Q: The target is a bacterial 5-hydroxyisourate hydrolase: MSLSTHVLDSARGRPAAGVPVRLESRKQDGWVPVAEATTDDDGRVREFVTDGPPEGVHRLVFDTETYFAGTRAFYPEVVVTFQITDAAEHHHVPLLLSPFAYSTYRGS

The starting binder is a nanobody: EVQLLESGGGLVQPGGSLRLSCAASGFGDNIYRSSWVRQAPGKGPEWVSGIGGFGGSTYYADSVKGRFTISRDNSKNTLYLQMNSLRAEDTAVYYCARARVFIIGDAGGFEYRGQGTLVTVSS

Computed backbone of the complex, before any changes:
Amino acid sequence: MSLSTHVLDSARGRPAAGVPVRLESRKQDGWVPVAEATTDDDGRVREFVTDGPPEGVHRLVFDTETYFAGTRAFYPEVVVTFQITDAAEHHHVPLLLSPFAYSTYRGS
Amino acid sequence: EVQLLESGGGLVQPGGSLRLSCAASGFGDNIYRSSWVRQAPGKGPEWVSGIGGFGGSTYYADSVKGRFTISRDNSKNTLYLQMNSLRAEDTAVYYCARARVFIIGDAGGFEYRGQGTLVTVSS
Repeated sequence: MSLSTHVLDSARGRPAAGVPVRLESRKQDGWVPVAEATTDDDGRVREFVTDGPPEGVHRLVFDTETYFAGTRAFYPEVVVTFQITDAAEHHHVPLLLSPFAYSTYRGS
Repeated sequence: EVQLLESGGGLVQPGGSLRLSCAASGFGDNIYRSSWVRQAPGKGPEWVSGIGGFGGSTYYADSVKGRFTISRDNSKNTLYLQMNSLRAEDTAVYYCARARVFIIGDAGGFEYRGQGTLVTVSS
């Protein structure tokens, strides 16, 4: 199926547009870059790869330093590692982001 | 109307260098990722290099790593490929390509592709 994200700027209460995001897959010798995208005006990457990533461990790397350029912030990047056990499902991995805090969950 | 226009191809001897350019116009925002894809006569397309968003991250196919350098000049909206130490197997039509989602190593899935510029490496 597909893998998506949505970044909300929780300090401003609106979508975080322009956040670079990289998808990486865990392999024998570390992490292999698979895809890159930037969040759109709605703060979304709607599909990272056609047919979604396979079963296994993956991570999204959010370049929050680029997003917060010129603003005092604690996280130069945020890395969210997750496991896909059923590649036929849609997976949504959102990020609630502020300068000194973040949270994530498995969305739907 | 969006356009990608490649230039800089030509005939060059093995060991030589060329710099390809790709001028982009009509793109309304900076969410597109750019790649160079090449197609040799009688072969399928091959992904060559891509430039990402993380501090200008660059990616290369193993066949060109160490010889080719991708770069961009955002003030000119232009993508470059510096090709050094050229070999006969680098002979191909080179295309610049853009997509909002960039899959590293994949020559397919691009939303836009230019007309291409021919590079011939021959002794």

How does it sit on the target?

A: Structures and outcomes here are all model predictions, and experiments might show something different. Numbering runs sequentially along each chain.

The binder's CDR3 lies along a target strand, with backbone hydrogen bonds from F102 to target E36 and from I104 to target V34, while V101 and I103 rest against target F48 and V49. In CDR2, F54 covers a patch around target P20 and V61, and G53 and Y59 hydrogen-bond to target E36. In CDR1, R33 forms a salt bridge with that same glutamate, and I31 touches target T38.

Q: Is Y59R in the binder deleterious to binding?

A: Yes, it is predicted to be highly deleterious. The tyrosine lies against target P33 and E36 and hydrogen-bonds to the latter. Arginine might seem a good partner for a glutamate, but the variant cannot be placed reliably.

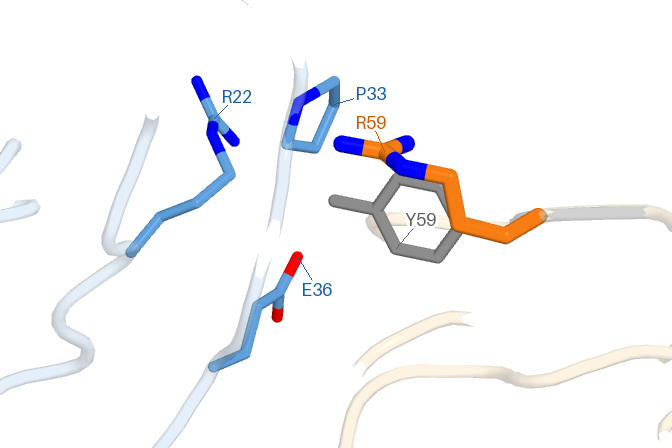
Y59R laid onto the earlier design's pose, with the old side chain gray, the new one orange, and target R22, P33 and E36 blue. In every panel, a dashed line is a polar contact in that particular model; only those that persist from model to model count as bonds in the text.

Q: How does binding shift, if at all, with F102Y?

A: Predicted binding shifts sharply downward. The phenylalanine leans on target E36 while their backbones pair, and tyrosine gives no trustworthy arrangement. Its added hydroxyl may be hard to accommodate here.

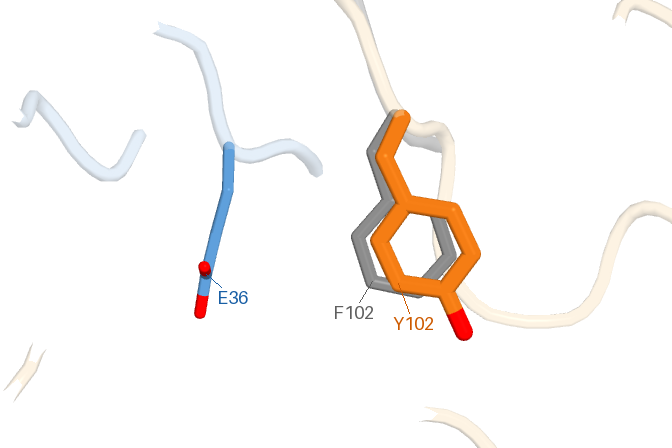
F102Y beside target E36.

Q: Tell me if I31R compromises binding.

A: It doesn't; it strengthens predicted binding. Arginine keeps the contact with target T38 and adds a salt bridge to target D41, a likely source of the gain. This variant becomes the parent sequence, on which further changes are made.

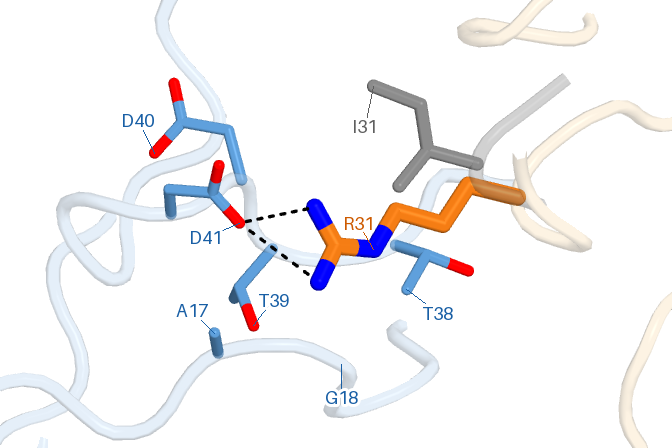
I31R with target A17, G18 and T38 through D41.

Q: Would Y59D be worth keeping?

A: No, modelled binding declines steeply, and no dependable pose emerges. Aspartate removes the ring that meets target P33 and would put a negative charge near target E36, either of which could hurt.

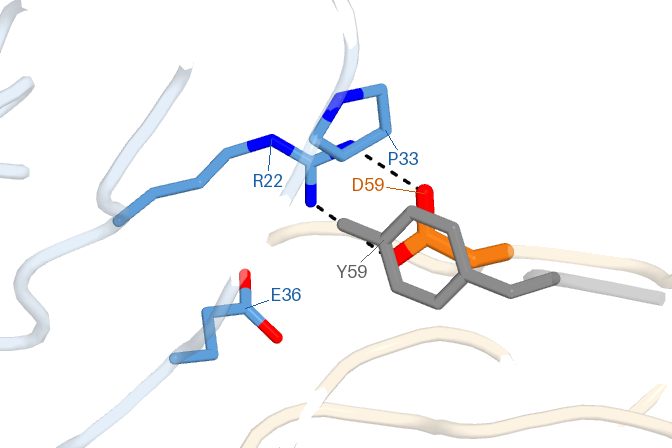
Y59D with target R22, P33 and E36.

Q: Is R31L beneficial, detrimental or neutral?

A: Detrimental, by prediction. Leucine still touches target T38 but cannot form the salt bridge to D41, which supports a role for the charge in this parent sequence. Binder R33 also loses its packing against target A37.

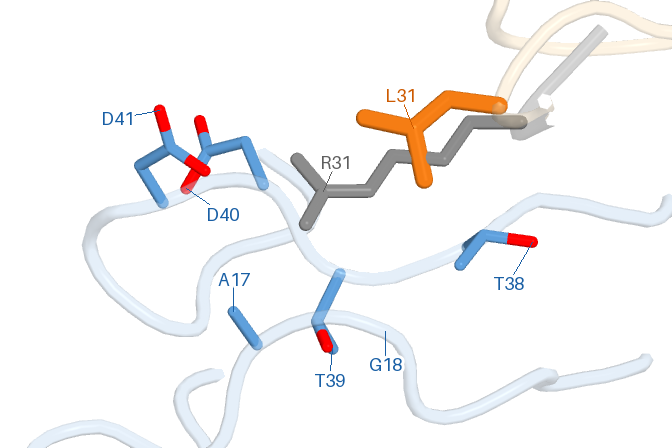
R31L near target G18, T38 and D41.

Q: Is the F54E+R100W version a better binder than the parent sequence?

A: No, it is expected to be far poorer. Binder F54 covers target P20, V21, R22, V61 and D63, whereas R100 in CDR3 only grazes target E36 through T38. The variant has no reliable placement, and this trial cannot divide the blame between the changes.

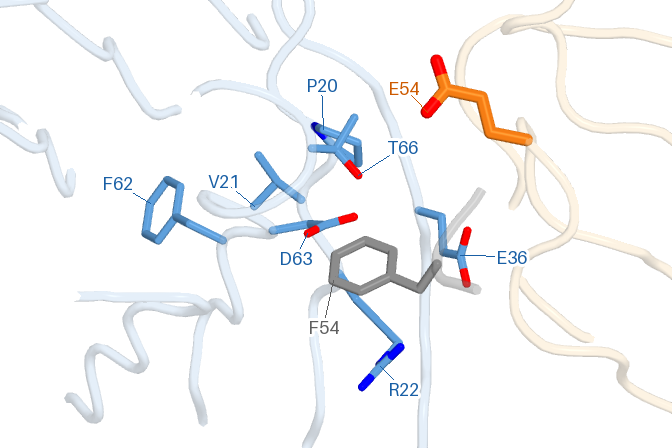
F54E laid onto the earlier design's pose, near target P20, R22 and D63.

Q: Is R33L deleterious?

A: No, it is predicted to be advantageous, and it joins the parent sequence. Leucine gives up the salt bridge to target E36 and hydrogen bonds to A37 and T38, and simply nestles against E36 and A37. Meanwhile binder R31 reaches target G18, binder S57 hydrogen-bonds to target E36, and binder R100 pairs backbones with target T38. The smaller side chain may let its neighbours settle closer.

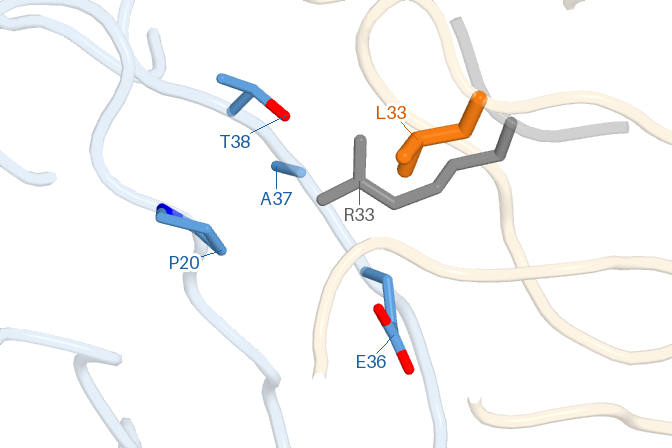
R33L with target P20, E36, A37 and T38.

Q: Which way, if any, does F102M move binding?

A: Upward in the prediction, so it is carried forward. Methionine keeps the same backbone hydrogen bond to target E36. A flexible side chain may fit more easily than a ring, but the contacts don't explain the gain.

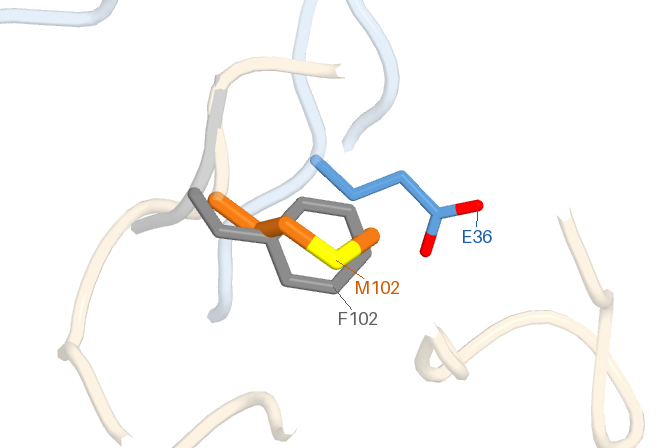
F102M beside target E36.

Q: Does G52Y compromise binding?

A: Yes, computed binding is compromised. This CDR2 glycine hardly meets target E36, while tyrosine presses against it. Binder I104 gains contact with target A35, but binder S57 loses its bond to target E36, suggesting that the ring crowds the area.

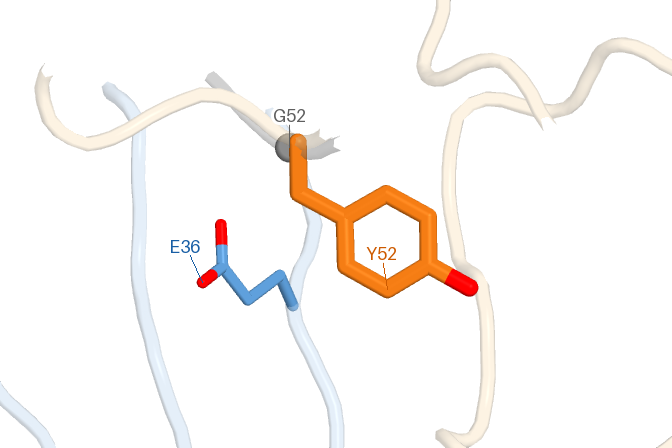
G52Y beside target E36.

Q: If R31L were adopted in the present parent sequence, would it be worth keeping?

A: Not especially; predicted binding barely changes, and R31 stays. The salt bridge to target D41 goes again, but leucine now touches target G18 as well as T38, and its backbone hydrogen-bonds to T38. That may offset a loss that was costly in the earlier setting.

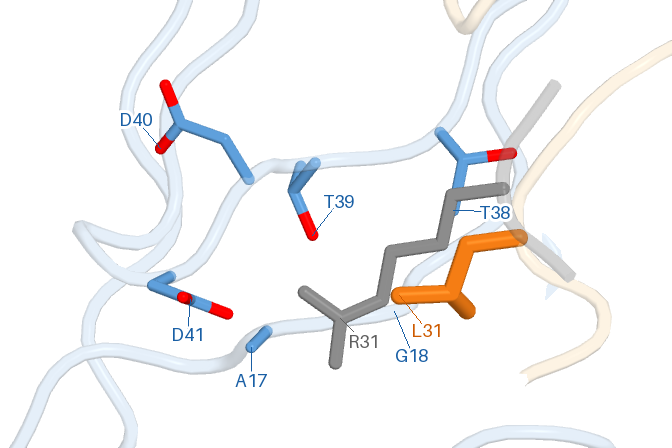
R31L with target A17, G18 and T38 through D41.

Q: Choose one label for G55V+Y59E: beneficial, detrimental or neutral.

A: Detrimental, as modelled. Binder position 55 makes no lasting target contact with either residue. Glutamate at 59 still touches target P33 but loses the packing and hydrogen bond with target E36. Charge repulsion is plausible, though neither change is tested alone.

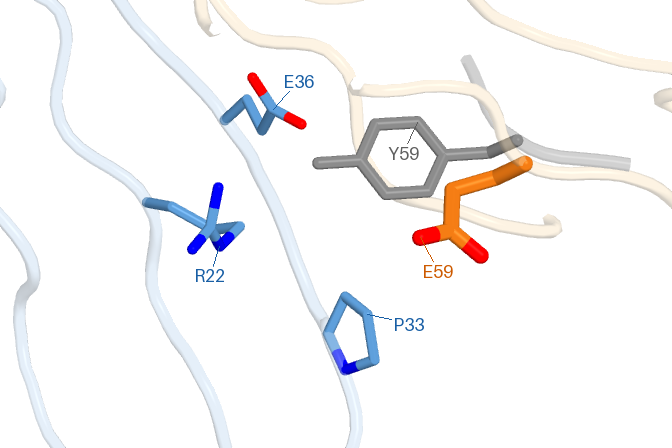
Y59E with target R22, P33 and E36.

Q: Does the M102L version bind better than the parent sequence?

A: No, they are predicted to be on par, and methionine stays. The backbone bond to target E36 persists, although binder L33 loses contact with target A37. Either nonaromatic, hydrophobic side chain seems to suit position 102.

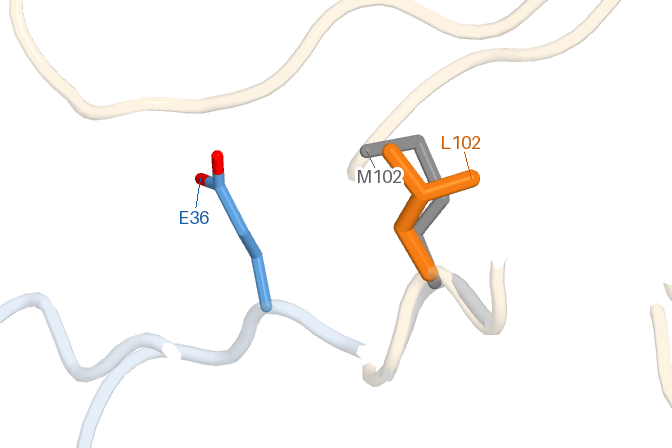
M102L beside target E36.

Q: Is L33T harmful to binding?

A: No, it is neutral in the prediction, and the parent sequence keeps leucine. Threonine only brushes target E36, where leucine rests on both E36 and A37, so that packing appears dispensable.

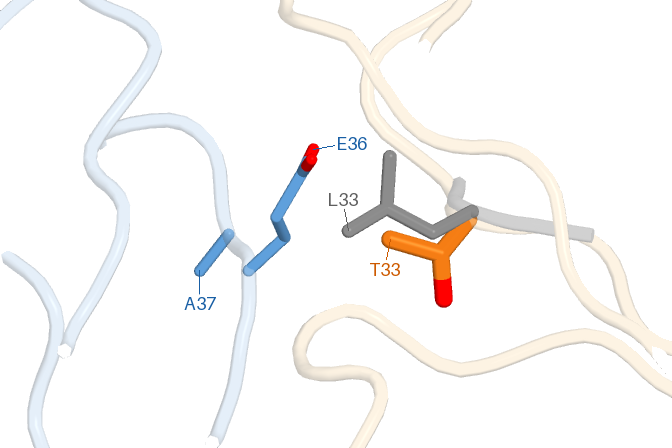
L33T with target E36 and A37.

Q: How does binding shift, if at all, with F54D?

A: Predicted binding doesn't shift appreciably, and F54 stays. Aspartate abandons broad contact with target P20 through R22 and V61 through D63, merely skimming R22 and D63. Binder M102 gains packing against target E36, while binder S57 loses its bond there. The contacts don't explain why losing the ring costs so little.

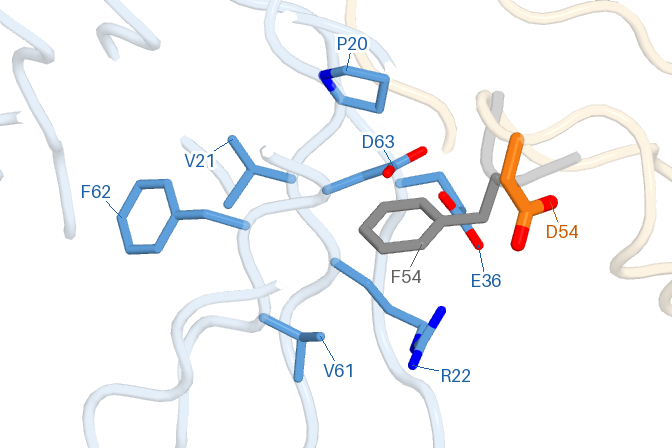
F54D with target P20 through R22, E36 and V61 through D63.

Q: Tell me if Y59N compromises binding.

A: Yes, severely, according to the prediction. Asparagine still hydrogen-bonds to target E36 but lacks the ring's packing against P33 and E36, and binder G53 loses its backbone bond to that glutamate. New contacts from binder R31 to target T38 and binder M102 to target E36 apparently cannot compensate. A hydrogen bond alone seems insufficient at 59.

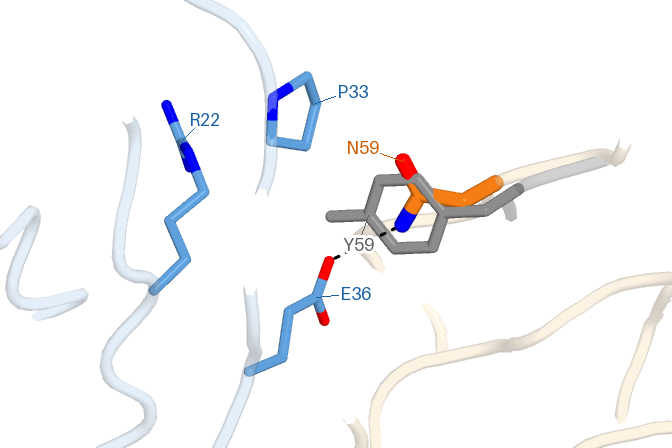
Y59N with target R22, P33 and E36.

Q: Would S57I be worth adopting?

A: Not especially; computed binding barely changes, so serine stays. Isoleucine loses the hydrogen bond to target E36 and makes only glancing contact with target R22, suggesting that this bond contributes little.

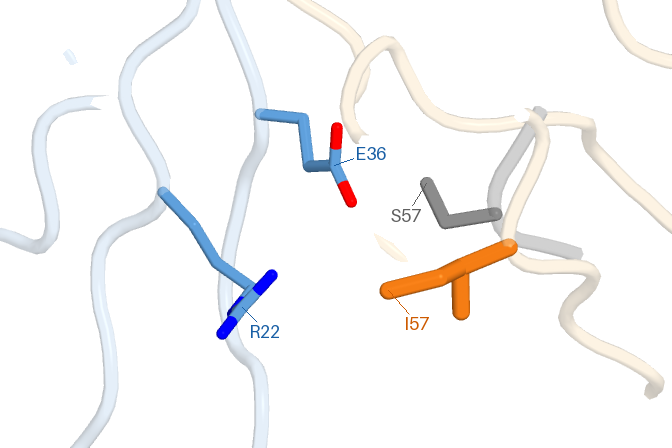
S57I with target R22 and E36.

Q: Which label fits L33T+G53N: beneficial, detrimental or neutral?

A: Beneficial in the prediction, and both changes enter the parent sequence. Binder T33 gives up leucine's packing. N53 keeps the backbone bond to target E36 while adding contact with target P20 and a hydrogen bond to T38. Binder F54 gains packing and a backbone bond with target E36, binder Y59 trades packing there for a hydrogen bond to target R22, and binder S57 loses its bond to target E36. Since L33T alone is neutral, G53N probably drives the gain, though it may need the room that threonine leaves.

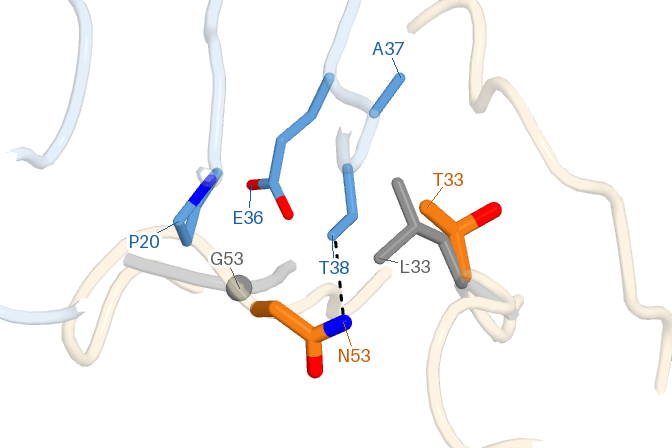
L33T+G53N with target P20, E36, A37 and T38.

Q: Is the Y59W version a better binder than the parent sequence?

A: No, it is predicted to be much poorer. Tryptophan retains contact with target R22 and P33 and a hydrogen bond to E36, but loses the bond to R22. Binder N53 also loses its backbone bond to target E36, and binder F54 slips from target V21 and R22 toward T66. The larger ring seems to displace CDR2.

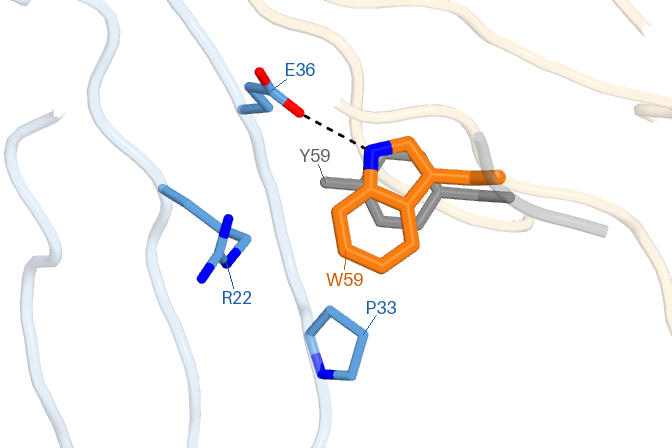
Y59W with target R22, P33 and E36.

Q: Which design comes out best overall?

A: The one carrying I31R+R33T+G53N+F102M, which has a confidently modelled interface and is predicted to bind far better than the start: EVQLLESGGGLVQPGGSLRLSCAASGFGDNRYTSSWVRQAPGKGPEWVSGIGNFGGSTYYADSVKGRFTISRDNSKNTLYLQMNSLRAEDTAVYYCARARVMIIGDAGGFEYRGQGTLVTVSS

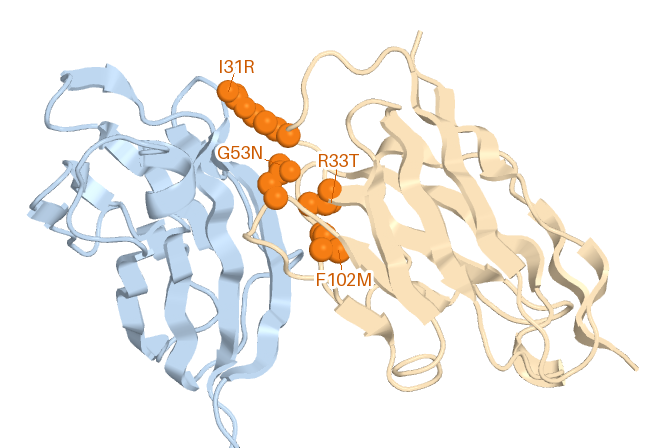
The final complex, with the target pale blue, the binder pale orange and side chains that differ from the start as orange spheres.

Q: What does this target want from a binder?

A: The predictions favor backbone pairing with target V34 and E36 through binder positions 104 and 102. Hydrophobic V101 and I103 accompany it against target F48 and V49, though neither is varied here. At binder 102, they favor methionine or leucine and strongly disfavor tyrosine.

Binder 59 is the most demanding position tested. Tyrosine combines packing against target P33 with hydrogen bonds to target E36 and R22, and every charged, smaller or bulkier replacement tried fares worse.

The predictions also favor asparagine at binder 53, reaching target T38, alongside threonine at 33, where leucine also beats arginine. Arginine at binder 31 suits target D41, although its advantage depends on the surrounding sequence. Binder 54 and 57 each tolerate a very different side chain, while bulk at 52 is best avoided.